# Mutating a nanobody against a Bacteroidota N-acetyltransferase

The target was an N-acetyltransferase from Bacteroidota, possibly a single domain of it, and the binder was a 121-residue nanobody. All structures and binding effects described here were predicted, and none were measured.

Target sequence: MAKTSTPAPAELTELPLMDEKTTRQFVLKVGDQRARIEYDHQGDRIFLTRTDVPKQLADCDAHRVLTEKTLSHVEAQKLKLIPLCPKVKDFLRQNPAWQRLLLKGVQLR

Starting nanobody: QVQLQESGGGLVQAGGSLRLSCAASRSISSFFETNWYRQPPGMQRELVATITMIGLTDYADSVKGRFTISRDRARNTVYLQMNSLKPEDTGVYYCNANELVKDDDEVYQYWGQGTQVTVSS

Computed backbone of the complex, before any changes:
């Protein structure tokens, strides 16, 4: 993969998080690739249901940046988080400060 | 409020199969996550398999390819199909469900009583 199609971490951080409400997903568009987290929004609660990071983006920080931007958005919207996706659960285990967003009683296994 | 009843455990030879059932006392449509755990003799309880409300499944590495979690919403039952059983699969298997009641501020967690699985060599 050419270097221009695998951007440096600083370039990823500058990309906007897109909220595609029709398909219920947050998207980080990196060139012609889409890293995304599917959600279900119910009142003041949000379920993060599935993470899809294309193989073309596996060797860059796209997953971390997508997840951090998603969690920042959840916090900014004052939503309570219920993670169903294993990748988001793993991220929360590795970055425990973000667990402040969890709806009371949610357990990470 | 919800009772979970496991069944299907027993004694089986290595290489054999068992199917565990976890029957709920009411509809499972509000369970956003249902899990199977196991507790081997003298060890801590460990997660074996998960099924989410959208049908996403996940497994412990030790059981991938051998165990399958599934559900039947019409029967309010979650299953664990266990194939190619090994002596190290021996333990008490527990069903666990996590429910978000509409408009509630917290998750409710339910546990079954457990069913013994013994795999002899």
């Amino acid at each position: 993969m050419a270097k221009t199609s695998t951007p440096a971490p600083a370039e990823l951080t500058e990309l906007p998080l897109m909220d595609e409400k029709t398909t219920r997903q947050f998207v980080l568009k990196v060139g012609d690739q889409r890293a995304r987290i599917e959600y279900d929004h119910q009142g003041d609660r949000i379920f993060l249901t599935r993470t899809d990071v294309p193989k073309q983006l596996a060797d860059c920080d796209a997953h971390r940046v997508l997840t951090e931007k998603t969690l920042s958005h959840v916090e900014a919207q004052k939503l309570k988080l219920i993670p169903l996706c294993p990748k988001v659960k793993d991220f929360l285990r590795q970055n425990p400060a973000w667990q402040r967003l969890l709806l009371k009683g949610v357990q990470l296994r | 409020q919800v009772q979970l009843q496991e069944s299907g455990g027993g004694l089986v030879q290595a290489g054999g199969s068992l199917r565990l059932s976890c029957a709920a006392s009411r509809s499972i449509s509000s369970f956003f996550e249902t899990n199977w755990y196991r507790q081997p003799p003298g060890m801590q309880r460990e997660l074996v398999a998960t099924i989410t409300m959208i049908g996403l499944t996940d497994y412990a590495d030790s059981v991938k390819g051998r165990f399958t979690i599934s559900r039947d919403r019409a029967r309010n039952t979650v299953y664990l199909q266990m194939n190619s059983l090994k002596p190290e699969d021996t333990g008490v298997y527990y069903c666990n469900a996590n429910e978000l009641v509409k408009d509630d501020d917290e998750v409710y967690q339910y546990w079954g009583q457990g069913t013994q699985v013994t795999v002899s060599s």

Residues are numbered sequentially along each chain, without an antibody numbering scheme.

In the starting design, the binder's CDR1 and CDR2 covered a largely hydrophobic patch. F32 lay against target F47, I82 and L84, with T52, M53, I54, L56 and D58 extending the contact to target T49 and P86. Binder E33 formed a salt bridge with target K89. CDR3 reached target R45 and ran along the loop from K104 to V106, while framework L47 met target R109.

Each design was compared with its parent, the best design up to that point.

## Design 1

The mutations were L to F at position 100 and D to F at position 104, both in CDR3. L100 had rested on target R45 and F47, and D104 had made a backbone hydrogen bond to R45.

The variant's predicted engagement with the target faded sharply, and it could not be placed with confidence. The added rings may have crowded the area around R45, though neither was tested alone.

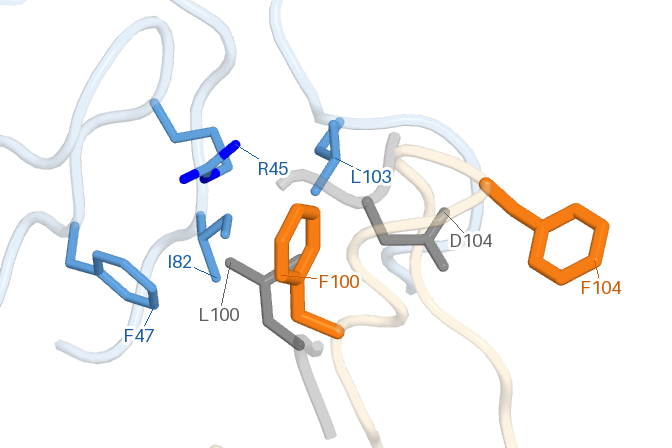
L to F at binder positions 100 and 104 near target R45, F47, I82 and L103, with old side chains gray, new ones orange and target residues blue. These views use one predicted model apiece and draw its polar contacts as dashes; the discussion ignores those that don't recur across predictions.

## Design 2

This design combined E to L at position 33 with D to I at position 58. E33 had paired with target K89, and D58 had lain against target P86.

The pair was a large predicted loss for binding, with no reliable pose. Leucine cannot form a salt bridge, which may explain the result, but the mutation at 58 could also have contributed.

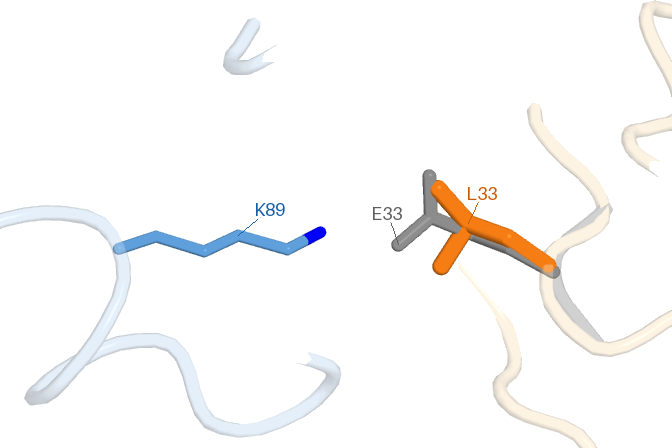
E to L at binder position 33 near target K89, with the variant laid onto the parent's pose.

## Design 3

The mutation was T to I at position 50, a CDR2 residue with no consistent target contact.

The modelled interaction was essentially unaffected, and the parent was retained. I50 reached target R109, so an added contact did not necessarily make a better design.

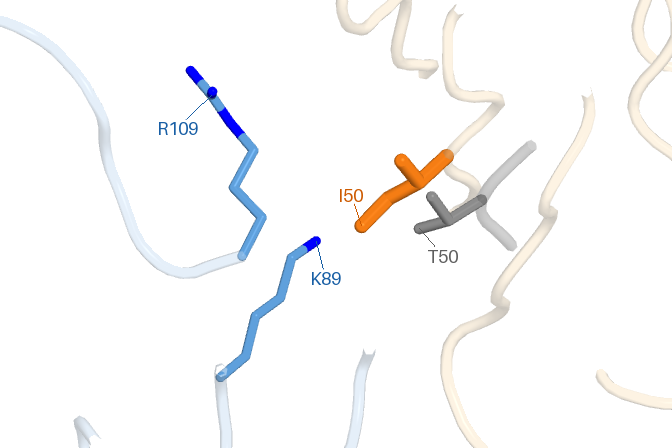
T to I at binder position 50, with target K89 and R109.

## Design 4

The mutation was V to W at position 107 in CDR3. The valine had shared a backbone-to-backbone hydrogen bond with target K104 and nestled against target G105 and V106.

The variant was predicted to bind far less strongly, and its placement was uncertain. Where backbones approach this closely, there is probably little room for an indole ring.

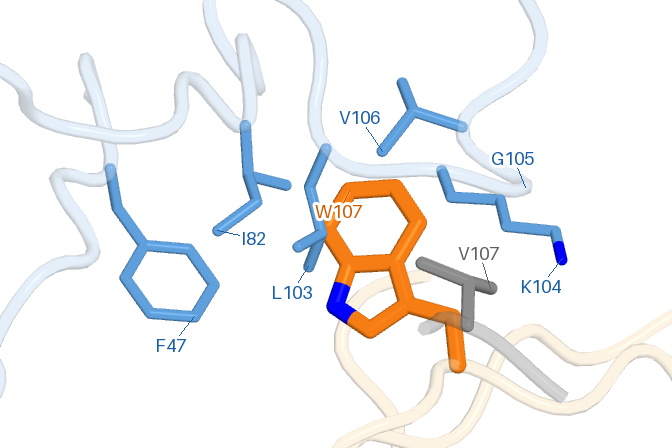
V to W at binder position 107, superposed on the parent's pose, with target F47, I82 and L103 to V106.

## Design 5

Here D to W at position 58 accompanied L to G at position 100. D58 had touched target P86, and L100 had touched target R45 and F47.

Computed engagement fell steeply, and no dependable pose emerged. Tryptophan may have been too bulky beside P86, or glycine may have removed useful packing and loosened CDR3.

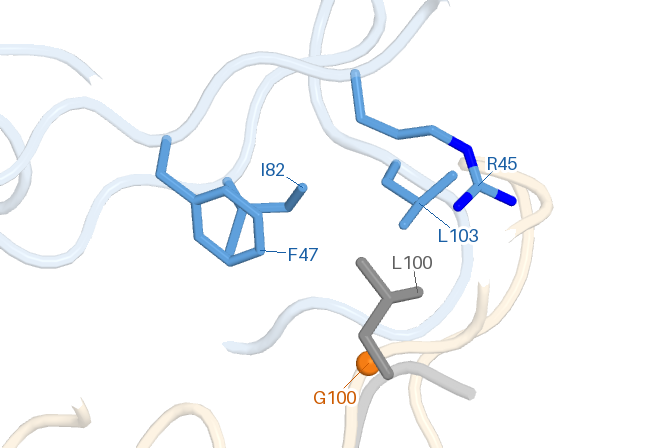
L to G at binder position 100, overlaid on the parent's pose, with target R45, F47, I82 and L103.

## Design 6

The mutation was Q to E at position 109 in CDR3, where the glutamine had only grazed target Q107.

This was a predicted gain for binding, and the design became the parent. E109 formed a salt bridge with target R109. Glutamate is close to glutamine in size and shape, so the benefit probably came from placing a negative charge near the arginine.

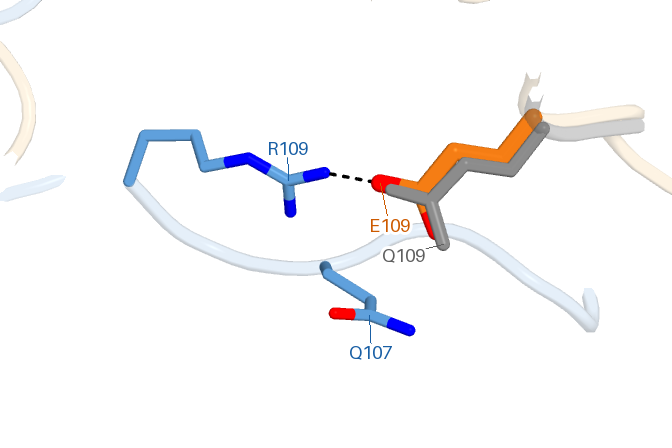
Q to E at binder position 109, with target Q107 and R109.

## Design 7

The mutations were N to E at position 96 and V to M at position 107. N96 had made no lasting target contact, while V107 had lain along target K104 to V106.

The modelled interaction suffered badly, leaving no trustworthy pose. Methionine may have been too long for the site, although the new charge at the base of CDR3 could also have been responsible.

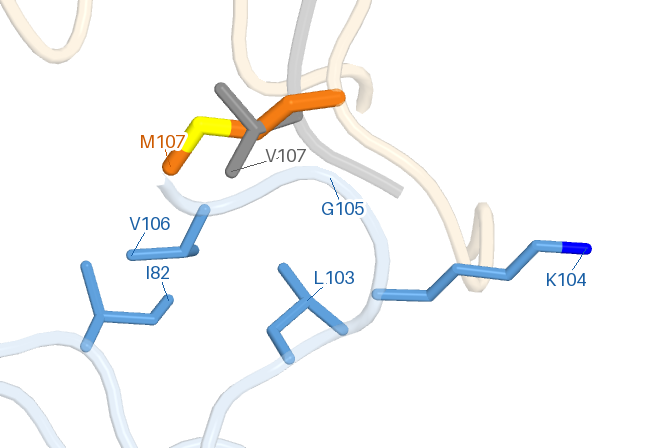
V to M at binder position 107, with target I82 and L103 to V106.

## Design 8

The mutation was V to Y at position 107, where valine had hydrogen-bonded through its backbone to target K104 and touched G105 and V106.

The variant was expected to bind much less strongly, and its position on the target was unresolved. Like tryptophan, tyrosine was damaging on its own, which supported the idea of a tight space.

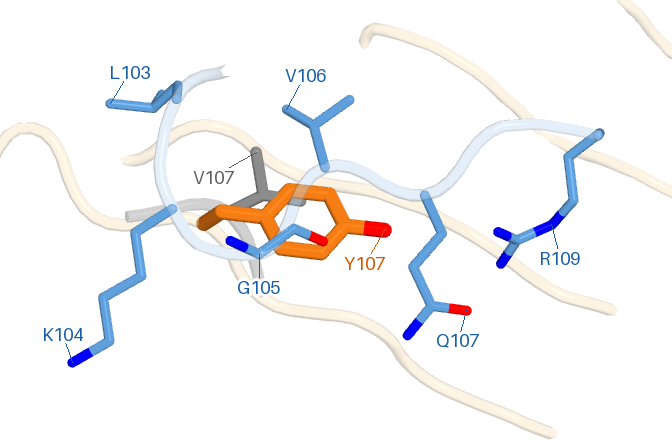
V to Y at binder position 107, laid onto the parent's pose, with target L103 to Q107 and R109.

## Design 9

This design carried E to D at position 33 and I to L at position 54. E33 had bridged to target K89, and I54 had sat against target T49 and R50.

Predicted engagement faded markedly, with no convincing pose. Both mutations were conservative, but aspartate has a shorter reach and leucine branches at a different carbon. Geometry may therefore have mattered at either site.

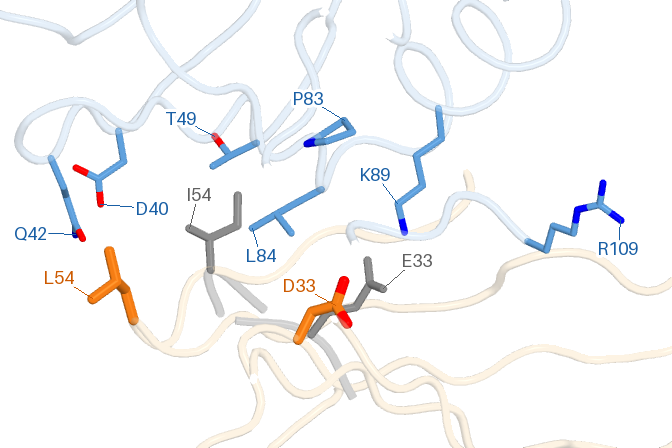
E to D at binder position 33 and I to L at 54, with target D40, Q42, T49, P83, L84, K89 and R109.

## Design 10

The mutations were T to V at position 52 and V to E at position 107. T52 had contacted target L84, and V107 had lain along target K104 to V106.

Together they were a large computed loss for binding, and the complex could not be modelled reliably. Valine resembles threonine in shape, so the likelier cause was the longer, charged side chain at 107.

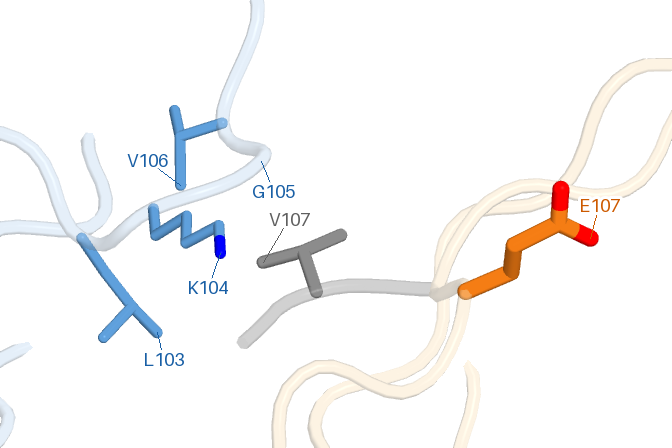
V to E at binder position 107, superposed on the parent's pose, with target L103 to V106.

## Design 11

E to I at position 106 was paired with V to Q at position 107. Both original residues had engaged target K104, E106 through packing and a salt bridge, and V107 through its backbone.

The predicted interaction suffered severely, and no pose was credible. Removing the charge and enlarging its neighbour may have released CDR3 from the target loop.

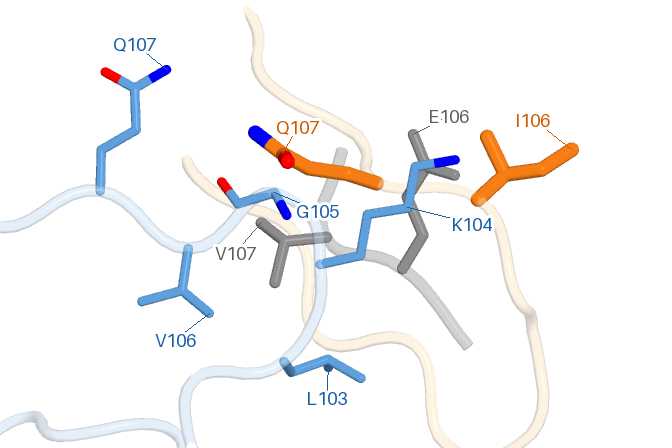
E to I at binder position 106 and V to Q at 107, overlaid on the parent's pose, with target L103 to Q107.

## Design 12

The mutations were L to V at position 56 and E to W at position 109. In the parent, L56 had only brushed target T49, R50, C85 and P86, while E109 had paired with target R109.

The variant was predicted to bind about as strongly, so the parent stayed. V56 skimmed target T49 and P86. W109 gave up the salt bridge but hydrogen-bonded to the backbone of target G105 and leaned on Q107.

Elsewhere, binder E33 gained contact with target L84, while binder Y37, L100 and D104 lost their links to target R109, F47 and R45, respectively. The gains and losses apparently cancelled.

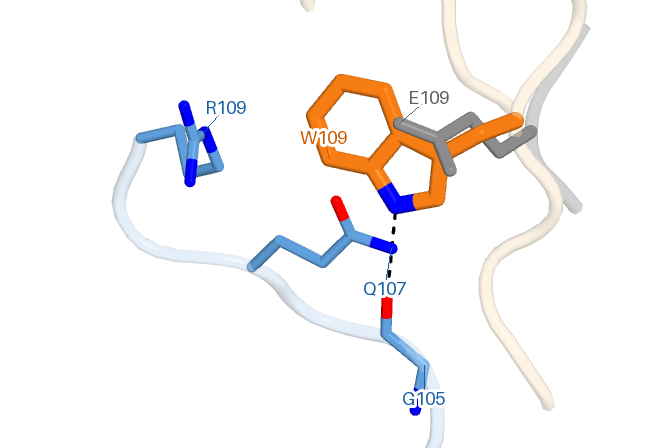
E to W at binder position 109, with target G105, Q107 and R109.

## Design 13

This design made two CDR2 mutations, T to I at position 52 and L to R at position 56. T52 had rested on target L84, and L56 had made only glancing contacts around target T49 and P86.

Predicted engagement intensified greatly, and this design became the parent. I52 touched both target T49 and L84. R56 hydrogen-bonded to the backbones of those same residues and lay against target R50. Binder E33 also picked up target L84 and W111 reached target R109, while M53 left target L84 and L100 left target F47.

Isoleucine probably filled the hydrophobic patch better, while arginine's long reach and hydrogen-bond donors suited exposed backbone carbonyls. The credit could not be divided between them.

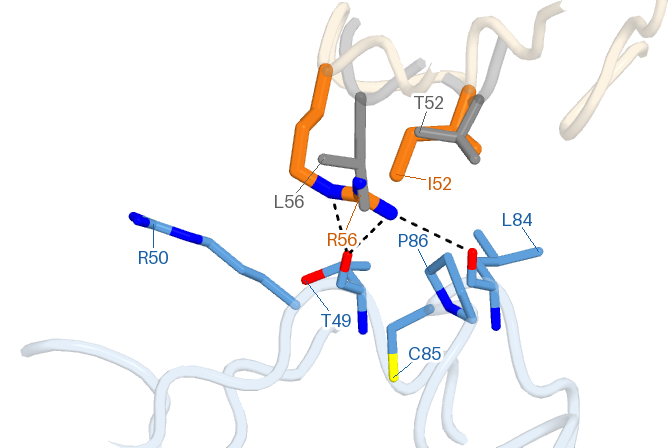
T to I at binder position 52 and L to R at 56, with target T49, R50, L84, C85 and P86.

## Design 14

The mutations were M to S at position 53 and L to M at position 100. In this parent, M53 had lain against target D40 and F47, and L100 against target L103.

The pair was a large predicted loss for binding. S53 held no persistent contact, and binder D58 lost target P86. M100 met target R45 and F47, and binder D105 gained a salt bridge with R45, but these did not compensate. Serine was plausibly too small to cover F47, though it was not tested alone.

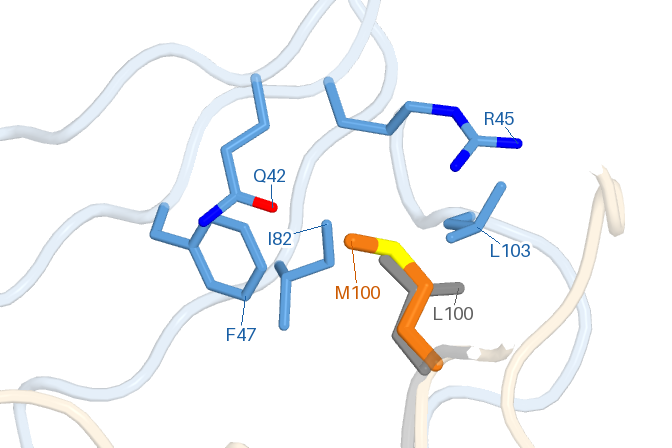
L to M at binder position 100, with target Q42, R45, F47, I82 and L103.

## Design 15

The mutations were V to S at position 101 and D to G at position 104, both in CDR3. V101 had no regular target contact, and D104 had made a backbone hydrogen bond to target R45.

The modelled interaction benefited, and both mutations were carried forward in a new parent. S101 remained off the target, G104 kept the hydrogen bond, and binder L100 lost contact with target L103. The contacts did not explain the gain, though glycine may have eased the loop's conformation.

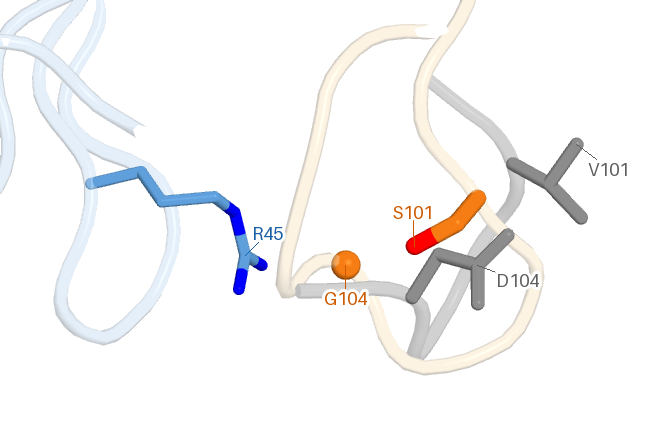
V to S at binder position 101 and D to G at 104, with target R45.

## Design 16

The mutations were N to A at position 98 and V to L at position 107. N98 had made no stable target contact, while V107 had shared its backbone hydrogen bond with target K104 and touched G105.

The variant was predicted to bind far less strongly. A98 stayed clear of the target, L107 kept valine's contacts and added target V106, and binder I54 lost target T49. These small shifts hardly accounted for the drop. Leucine may have strained the fit, or N98 may have supported CDR3 from within.

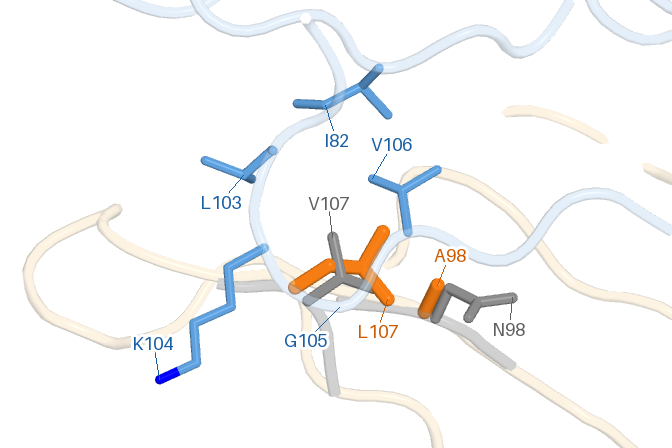
N to A at binder position 98 and V to L at 107, with target I82 and L103 to V106.

## The best design

Design 15 was the best overall, with a confidently modelled interface and far better predicted binding than the start. It carried T to I at position 52, L to R at 56, V to S at 101, D to G at 104 and Q to E at 109.

Final nanobody: QVQLQESGGGLVQAGGSLRLSCAASRSISSFFETNWYRQPPGMQRELVATIIMIGRTDYADSVKGRFTISRDRARNTVYLQMNSLKPEDTGVYYCNANELSKDGDEVYEYWGQGTQVTVSS

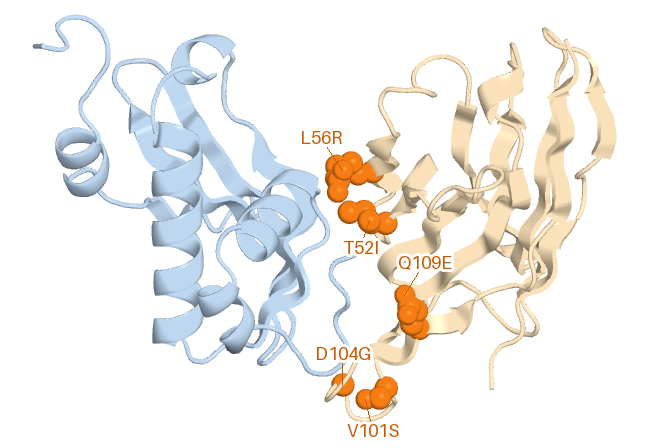
The whole final complex, with the target pale blue, the binder pale orange and side chains that differ from the start as orange spheres.

## What this target wants from a binder

The predictions favored hydrophobic cover over target F47, T49, I82 and L84, supplied by binder F32, I52, M53 and I54. Alongside I52, they favored a long hydrogen-bond donor, arginine, at position 56 to reach the target's backbone.

They also favored glutamates at binder positions 33, 106 and 109, facing target K89, K104 and R109. Only the benefit at 109 was isolated, and even there tryptophan, together with V56, did about as well. Near target R45, glycine sufficed at binder position 104, where the hydrogen bond used the backbone.

Above all, the predictions favored compact, beta-branched valine at binder position 107, against the target's K104 loop. Every design with a larger residue there fared far worse, though only the aromatics were tested alone. On weaker evidence from paired mutations, they also argued against shrinking M53, replacing D58 or L100, and shortening or neutralizing E33.